Mutations in an antibody Fv modelled against the exodeoxyribonuclease 7 small subunit

The target was the small subunit of exodeoxyribonuclease 7 from a Clostridiales bacterium, part of an enzyme that degrades single-stranded DNA. The site considered here was almost entirely helical and presented a mixture of aliphatic, aromatic and charged side chains.

Target sequence: MSQTKQTYAQAVKRLEEIADILEKGEAPLEESMKLYEESVKLSDFCYKQLDEYKAKIEILSKEEKND

The binder was an antibody Fv of 234 residues, with this starting sequence: VH: EVQLVESGGGLVQPGGSLRLSCAASGFTSNLNLIHWVRQAPGQGLEWVAYIFELFGTTSYADSVKGRFTISADTSKNTAYLQMNSLRAEDTAVYYCARSKMLVSSLGMTEAILYWGQGTLVTVSS VL: DIQMTQSPSSLSASVGDRVTITCRASQSIYSRLAWYQQKPGKAPKLLIYSASTLQSGVPSRFSGSRSGTDFTLTISSLQPEDFATYYCQQAGFGSEEWTFGQGTKVEIK

In silico complex, binder last:
């Protein structure tokens, strides 16, 4: 849990850094391509983490209501 | 100030060709997809195509594959939609649009933020 | 290919009503979904991105949520300027298809 939250926060921070770099448009083409690819992987990781947490919370909420 | 201005719409017969232009100003770089989105009279929005200048890649809706070609000239900040083998169902207002990368606590996404005013293409006998 | 099924196709509501519009993706798109508002004769306007994040300048009465492949746009208290057509769209970093839902027209009752 704590490791996952730390990793998620680090991923969001890195995505913000990449967005700033790419938005400025000053990076060389090869660097821009690598940053784009990194951002795809980080974004996919963030969505998967959030889906796992939301599913766990939903299950716990239903168990409370059904007891 | 960000602006997108479409041009090149008009009346064309079935089987004909037309080229739309989208002139952009106020944009800083190559980060965004450039899209064409169309809307037939009284109908909903239909995404048509995008070009991603960074990787030189394109994508098309199935309804236009093989007939339409999206391209861009970065030196002129202009995108184009070449439309061939036009059909009556291609009649629509064509919007040029540009998406933006957006970061949130949910991750990175991209959504269309900037739109032109549209240009009308009419395909009829 | 991903399809976006939006419902209802239209609804009538009064100022002050709570309005709910739904959109279902044919397969998982995570939170890669945007909501747009379009008024007659105008280009669409981005309301919500990443399923639930409000675009700058959009009133807080608009909200979005996700449950699996089901997405919801809610207007908590309908205002006169909210009578428009609303579209969902698969919209996300790395997406090949940027498919719109069919639209929901919100009309004054």
């Amino acid at each position: 849990m704590s490791q996952t939250k730390q990793t998620y926060a680090q991923a969001v921070k890195r995505l913000e850094e990449i967005a700033d770099i790419l938005e400025k448009g000053e990076a060389p083409l090869e660097e821009s391509m690598k940053l784009y690819e990194e951002s795809v992987k980080l974004s996919d990781f963030c969505y998967k983490q959030l889906d796992e947490y939301k599913a766990k919370i939903e299950i716990l909420s239903k168990e409370e209501k059904n007891d | 100030e960000v602006q997108l201005v479409e041009s090149g719409g008009g009346l064309v017969q079935p089987g004909g060709s037309l080229r739309l232009s989208c002139a952009a100003s106020g944009f800083t770089s190559n980060l965004n997809l450039i899209h064409w989105v169309r809307q037939a009279p009284g109908q909903g929005l239909e995404w048509v195509a995008y070009i991603f200048e960074l990787f030189g890649t394109t994508s098309y809706a199935d309804s236009v594959k093989g007939r339409f070609t999206i391209s861009a000239d970065t030196s002129k900040n202009t995108a184009y939609l070449q439309m061939n083998s036009l059909r009556a169902e291609d009649t629509a207002v064509y919007y040029c649009a540009r998406s933006k990368m957006l970061v949130s606590s949910l991750g990175m996404t991209e959504a269309i933020l900037y739109w032109g005013q549209g240009t009308l293409v009419t395909v009829s006998s | 290919d991903i399809q976006m099924t939006q419902s209802p196709s239209s609804l009538s509501a009064s100022v002050g009503d709570r309005v709910t519009i739904t959109c279902r993706a044919s397969q998982s798109i995570y939170s890669r979904l945007a909501w747009y508002q379009q008024k007659p004769g105008k280009a669409p306007k981005l309301l919500i991105y990443s399923a639930s994040t409000l675009q700058s300048g959009v009133p807080s009465r608009f909200s979005g949520s996700r449950s699996g492949t089901d997405f919801t746009l809610t207007i908590s208290s309908l205002q006169p300027e909210d009578f428009a057509t609303y579209y969902c769209q698969q919209a996300g970093f790395g997406s090949e298809e940027w498919t719109f839902g069919q639209g929901t027209k919100v009309e004054i009752k």

Heavy-chain residues carry the prefix H:, light-chain residues the prefix L:, and target residues none. Numbering is sequential along each chain and follows no antibody convention. All structures and outcomes were computational predictions, and none was checked by experiment. Each design was made from the running best and compared with it. At first this was the starting Fv, which could not be placed reliably on the target.

1. The first design combined H:Ser29→Phe + H:Leu106→Pro + L:Arg32→Tyr, in CDR-H1, CDR-H3 and CDR-L1, respectively. Without a reliable starting pose, the original residues had no assignable contacts. The calculation disfavored this design, and the starting Fv was kept. The placement remained uncertain, so contacts could not explain the result. Proline restricts the backbone and the other mutations add aromatic bulk, but their effects could not be separated.

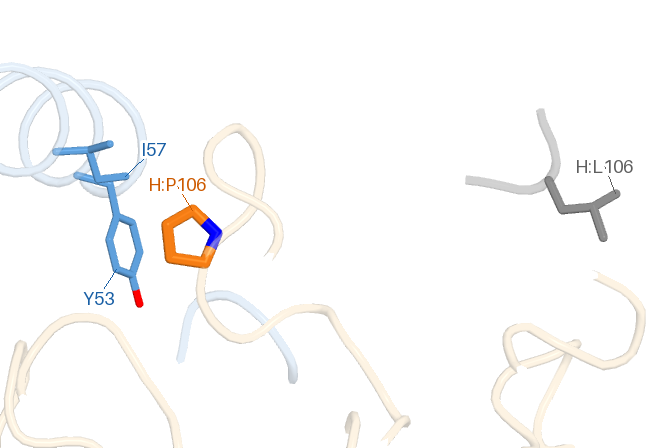
H:Leu106→Pro near Tyr53 and Ile57, with the old binder laid onto the new pose; in the close-ups the old side chain is gray, the new one orange and target residues blue. In every panel, a dashed line is a polar contact in that particular model; only those that persist from model to model count as bonds in the text.

2. H:Lys100→Arg + H:Leu106→His altered CDR-H3 at positions whose partners were likewise undefined. The pair was neither favored nor disfavored, and it was not carried forward. Arginine preserved the positive charge and histidine introduced a polar ring, but the model still settled on no dependable binding geometry.

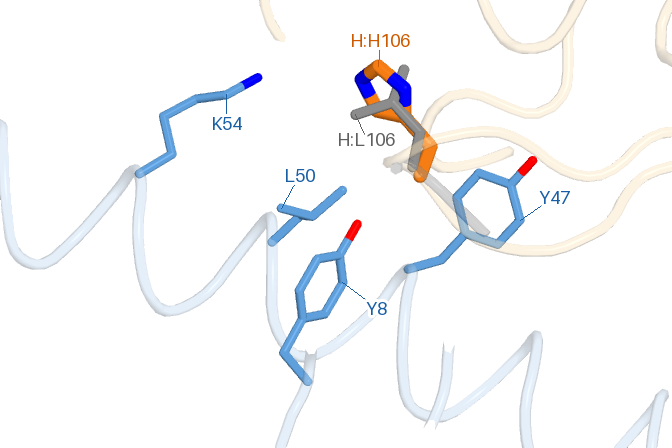
H:Leu106→His with Tyr8, Tyr47, Leu50 and Lys54.

3. H:Leu31→Val shortened a hydrophobic side chain in CDR-H1 that had no established contact. This design was favored by the calculation and became the running best. The Fv now adopted a defined pose, with H:Val31 resting against Leu22. A compact, β-branched side chain may have fitted this nonpolar spot more easily or helped to shape the loop, although the uncertain earlier pose prevented a direct comparison.

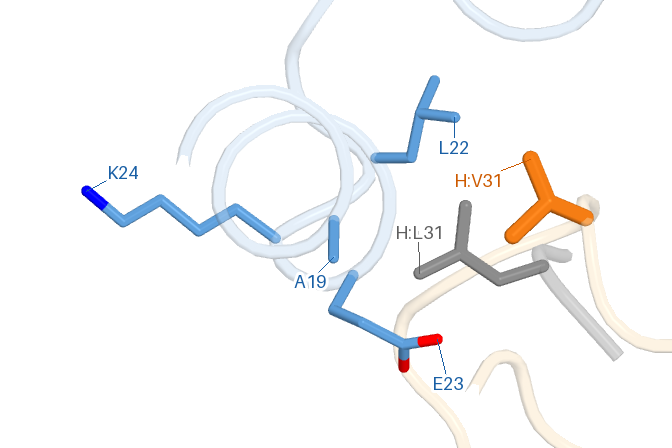
H:Leu31→Val with Ala19, Leu22, Glu23 and Lys24.

4. H:Phe55→Trp + H:Val103→Tyr enlarged side chains in CDR-H2 and CDR-H3. H:Phe55 had lain against Met33, Tyr36 and Glu37, and H:Val103 against Leu15 and Glu16. The combination was disfavored and was set aside. The model no longer positioned the Fv with confidence. Added bulk at either position might have disturbed the fit, and this design alone could not show which.

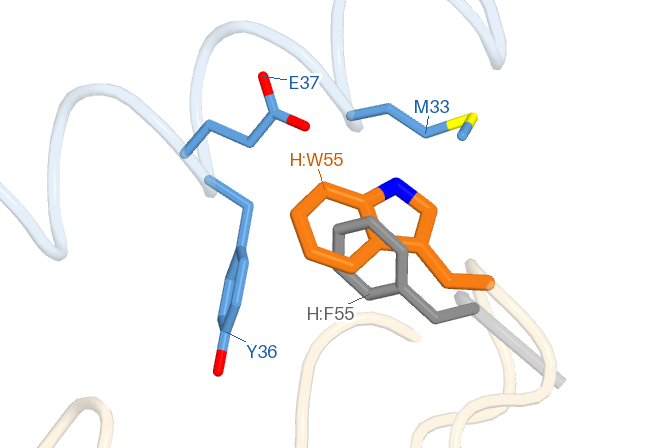
H:Phe55→Trp with Met33, Tyr36 and Glu37.

5. The next mutations were H:Phe55→Trp + H:Leu106→Val + L:Phe93→Leu. H:Phe55 had contacted Met33, Tyr36 and Glu37, while H:Leu106 had touched Leu50 and formed a backbone hydrogen bond with Tyr8. In CDR-L3, L:Phe93 had covered Tyr36, Ser39 and Val40. The calculation favored the set, and all three mutations entered the running best. H:Trp55 lay across Ser32, Met33 and Tyr36. H:Val106 lacked the bond to Tyr8 but nestled against Cys46, Tyr47 and Leu50, and L:Leu93 kept the partners of the phenylalanine. Nearby, H:Leu54 shifted from Ser32, Met33 and Tyr36 to Leu29, and H:Glu110 gained a hydrogen bond to Tyr36. The gain plausibly came from better-matched nonpolar surfaces, though no single mutation could be credited. Since tryptophan was accommodated here, H:Tyr103 became the likelier cause of the result in design 4.

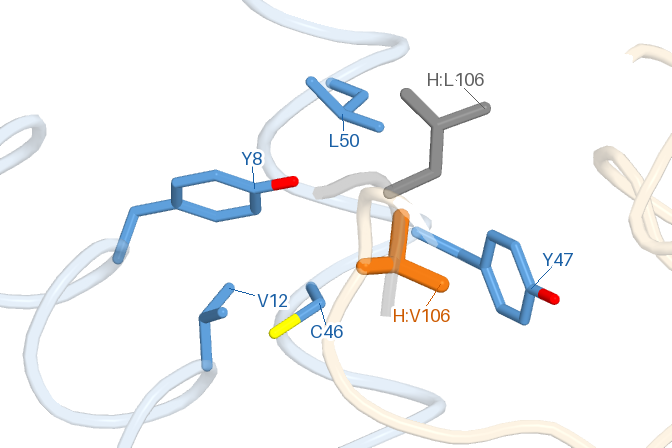
H:Leu106→Val with Tyr8, Val12, Cys46, Tyr47 and Leu50.

6. H:Lys100→Asp + H:Val106→Ser + H:Gly107→Asn all fell in CDR-H3. H:Lys100 had made marginal contact with Glu23, H:Val106 had sat against Cys46, Tyr47 and Leu50, and H:Gly107 had grazed Val12, Leu15 and Glu16. This design was strongly disfavored, leaving the running best unchanged. No trustworthy pose remained. Aspartate could have repelled Glu23, serine offered less nonpolar surface, and asparagine added a side chain where the loop ran close to the target. Any of these might have contributed.

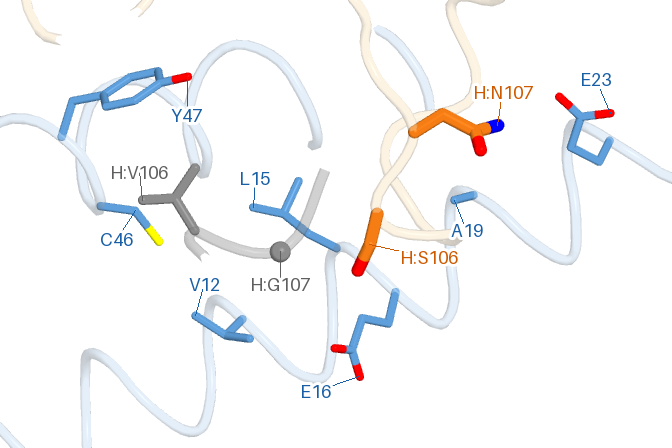
H:Val106→Ser + H:Gly107→Asn laid onto the earlier design's pose, with Val12, Leu15, Glu16, Cys46 and Tyr47 among the residues drawn.

7. H:Val103→Tyr + H:Met108→Ala enlarged one CDR-H3 side chain and truncated another. The valine had only brushed Glu16, whereas the methionine had rested on Leu15 and Ala19. The calculation strongly disfavored the pair, which was discarded. The placement of the Fv became uncertain. Alanine would be too short to replace the methionine's hydrophobic contact, but the accompanying tyrosine confounded that explanation.

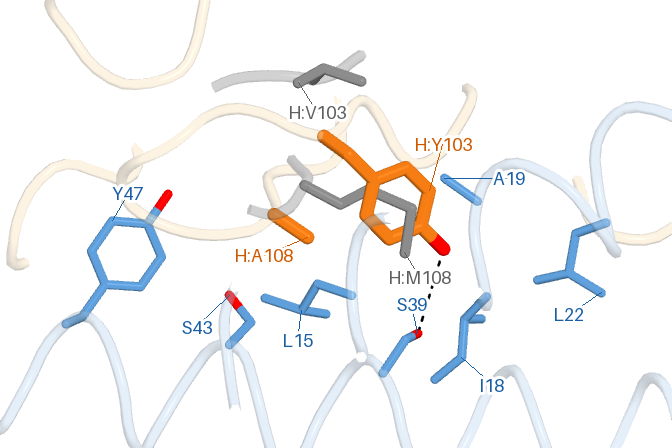
H:Met108→Ala + H:Val103→Tyr with Leu15, Ile18, Ala19 and Leu22 among the surrounding target residues.

8. H:Val103→Tyr was then made alone, replacing the valine at the edge of Glu16. It was strongly disfavored by the calculation and was not retained. This mutation was enough to abolish the defined pose, so it could also have accounted for designs 4 and 7. The valine's slight contact did not explain so large an effect. One inference was that the large aromatic ring crowded the neighboring helix or changed the conformation of CDR-H3.

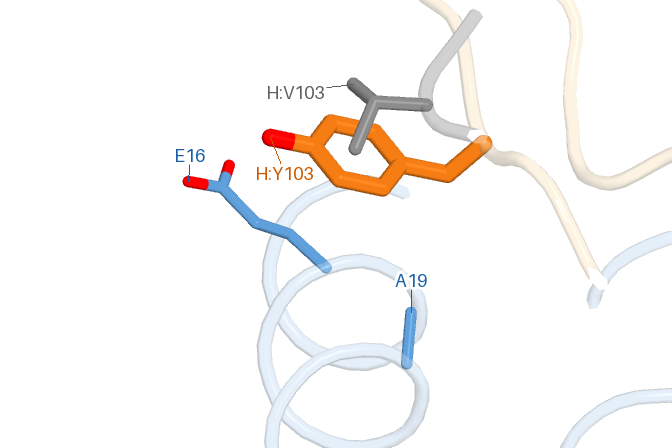
H:Val103→Tyr with Glu16 and Ala19.

9. H:Val103→Tyr + H:Leu113→Ala paired the same mutation near Glu16 with truncation of a CDR-H3 leucine that had no consistent target partner. The result was again strongly disfavored, and the running best stood. The model found no convincing placement. Removing bulk at H:113 did not compensate for the tyrosine, and its own effect remained unknown.

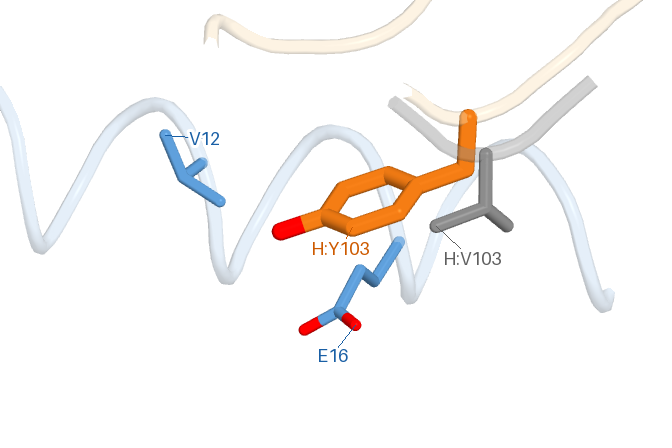
H:Val103→Tyr with Val12 and Glu16.

10. In H:Val103→Tyr + H:Glu110→Ala, the valine beside Glu16 was replaced together with the glutamate that had hydrogen-bonded to Tyr36. The calculation strongly disfavored this design too, and it was dropped. Its pose was unresolved. Alanine cannot make the side-chain hydrogen bond, but the tyrosine alone had been similarly disruptive, so the value of that bond could not be judged.

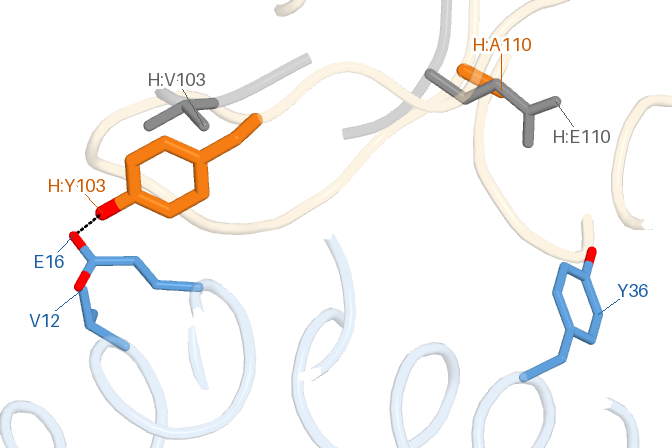
H:Val103→Tyr + H:Glu110→Ala with Val12, Glu16 and Tyr36.

11. H:Leu33→Pro + L:Ser95→Ile changed positions in CDR-H1 and CDR-L3, neither of which had regularly contacted the target. The pair was favored by the calculation, and both mutations joined the running best. H:Pro33 made glancing contact with Tyr36, while L:Ile95 still had no persistent partner. Elsewhere, a close approach between the positive charges of framework L:Arg66 and Lys54 disappeared. The direct contacts explained little. Stiffer loops or relief of that repulsion might have helped, and the contributions of the mutations were not separated.

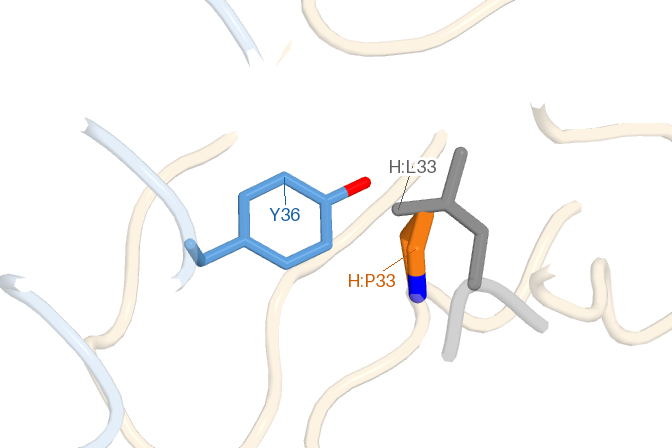
H:Leu33→Pro with Tyr36.

12. H:Trp55→Arg + L:Gly94→Val altered CDR-H2 and CDR-L3. The tryptophan had by now spanned Leu29, Ser32, Met33 and Tyr36, and the glycine had lightly touched Tyr36 and Val40. This design was strongly disfavored and was not adopted. A pose persisted, but H:Arg55 reached only Tyr36, and L:Val94 pressed against Val40. H:Leu54 moved from Leu29 to Ser32 and Met33, H:Val103 gained contact with Leu15, and L:Leu93 lost Ser39 and Ser43. A flexible, charged side chain was probably a poor substitute for the broad indole on this largely nonpolar patch. The new valine might also have displaced its neighbor L:Leu93.

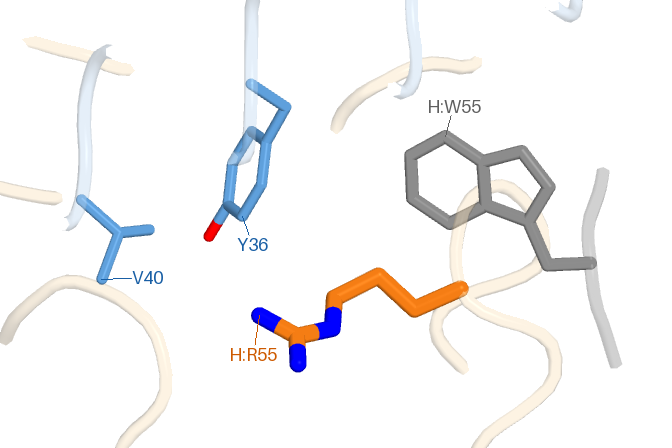
H:Trp55→Arg with Tyr36 and Val40, the old binder being laid onto the new pose.

13. H:Val103→Tyr + H:Met108→Ala + H:Glu110→Ala brought earlier CDR-H3 mutations together. In the running best, H:Val103 had no stable contact, H:Met108 lay on Leu15 and Ala19, and H:Glu110 bonded to Tyr36. The calculation strongly disfavored the combination, and none of it was kept. The Fv again could not be docked reliably. Shortening the other side chains evidently did not offset the tyrosine, and may have cost useful contacts as well.

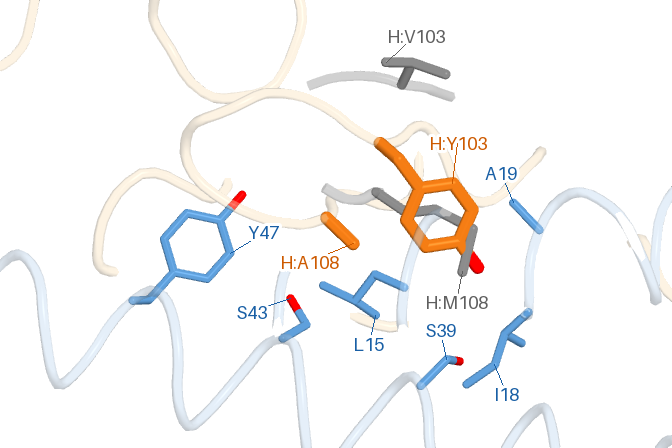
H:Met108→Ala + H:Val103→Tyr with Leu15, Ile18, Ala19, Ser39, Ser43 and Tyr47.

14. H:Gly56→Ser added a small polar side chain to CDR-H2, where the glycine had made no lasting target contact. The calculation was indifferent to it, so the glycine stayed. The serine also remained clear of the target, which suggested that the loop could accept it without changing the interface.

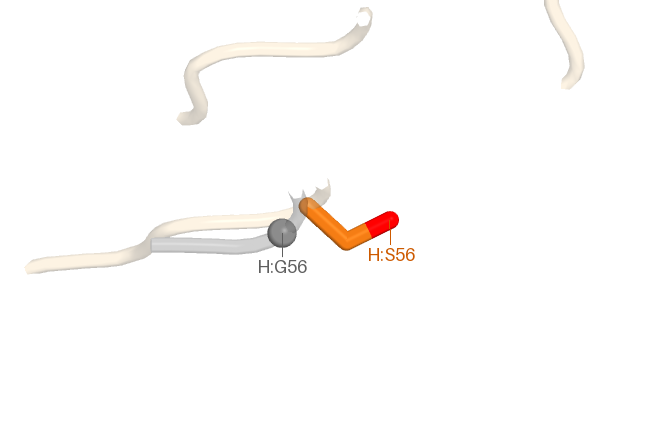
H:Gly56→Ser, with no target residue near enough to be drawn.

15. H:Gly107→Trp + L:Ser31→Leu enlarged small residues in CDR-H3 and CDR-L1. The glycine had skimmed Val12, Leu15 and Glu16, and the serine had sat against Tyr47. Together they were strongly disfavored, and the running best was retained. No well-defined complex emerged. As in design 6, replacement of H:Gly107 coincided with loss of the pose, consistent with little room there or a need for glycine's backbone flexibility. Other mutations were present both times, and here the leucine could have crowded Tyr47.

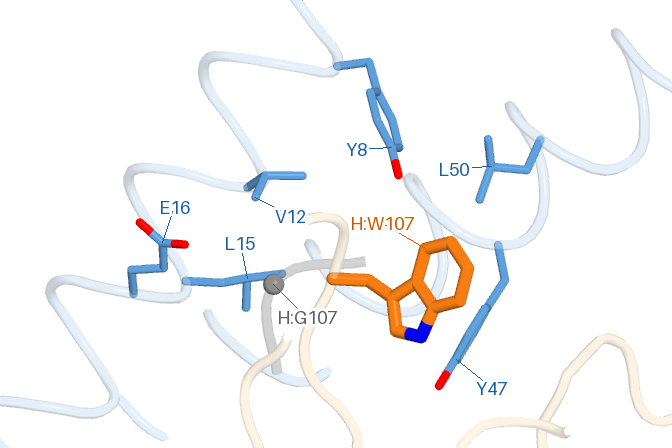
H:Gly107→Trp with Tyr8, Val12, Leu15, Glu16, Tyr47 and Leu50.

16. H:Glu53→Gln removed a negative charge from a CDR-H2 residue without a regular target partner. It was neither favored nor disfavored by the calculation and was not carried forward. The glutamine did not engage the target either, so the charge appeared to matter little.

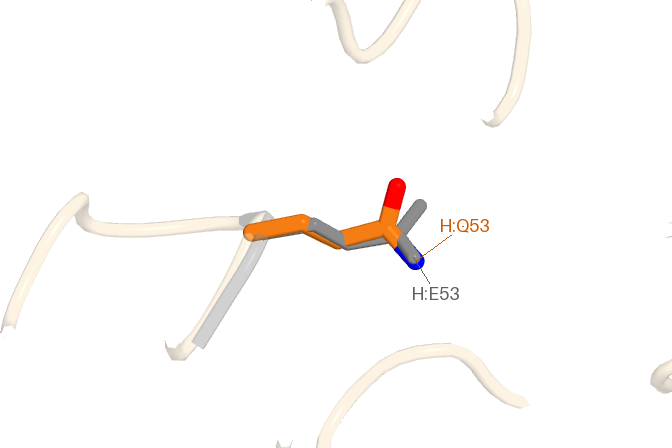
H:Glu53→Gln, with no target residue within drawing range.

The overall best was design 11, which carried H:Leu31→Val + H:Leu33→Pro + H:Phe55→Trp + H:Leu106→Val + L:Phe93→Leu + L:Ser95→Ile. The calculation strongly favored it over the starting Fv, although its predicted interface was only moderately confident.

Final sequence: VH: EVQLVESGGGLVQPGGSLRLSCAASGFTSNVNPIHWVRQAPGQGLEWVAYIFELWGTTSYADSVKGRFTISADTSKNTAYLQMNSLRAEDTAVYYCARSKMLVSSVGMTEAILYWGQGTLVTVSS VL: DIQMTQSPSSLSASVGDRVTITCRASQSIYSRLAWYQQKPGKAPKLLIYSASTLQSGVPSRFSGSRSGTDFTLTISSLQPEDFATYYCQQAGLGIEEWTFGQGTKVEIK

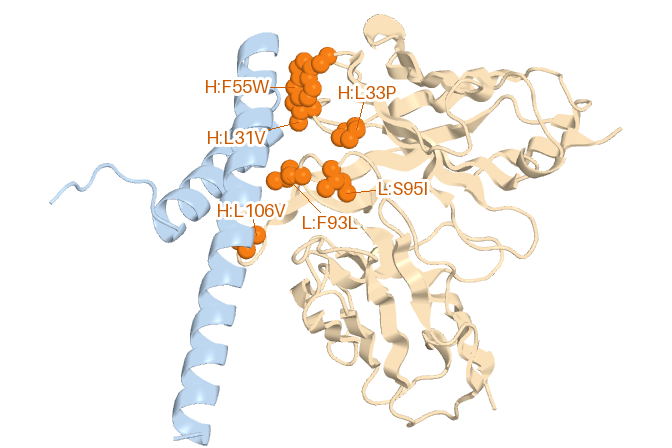
The whole final complex, with the target in pale blue, the binder in pale orange and side chains that differ from the start as orange spheres.

For this target, the predictions favored closely fitted nonpolar side chains along the helices. A broad aromatic residue at H:55 covered Leu29, Ser32, Met33 and Tyr36, supported by H:Phe52 on Tyr36 and H:Leu54 on Leu29. Leucine at L:93 suited the stretch from Tyr36 to Ser43. Compact valines at H:31 and H:106 met Leu22 and Tyr47, respectively, while H:Met101 lay on Leu22 and H:Met108 on Leu15 and Ala19. Among the retained mutations, only H:Leu31→Val was shown to help on its own.

Complementary polar groups completed the modelled interface, though none was tested in isolation. Salt bridges joined H:Lys100 to Glu23, L:Arg32 to Asp44 and L:Arg66 to Asp51. Hydrogen bonds linked H:Ser29 to the Leu22 backbone, H:Glu110 to Tyr36 and L:Ser50 to Tyr47, whose side chain was also flanked by L:Tyr30, L:Ser31 and L:Arg32. The predictions argued most clearly against tyrosine at H:103. With less certainty, because the mutations came in groups, they also argued against replacing H:Gly107, putting an acidic residue opposite Glu23, or exchanging the nonpolar side chains at H:55 and H:106 for arginine and serine, respectively.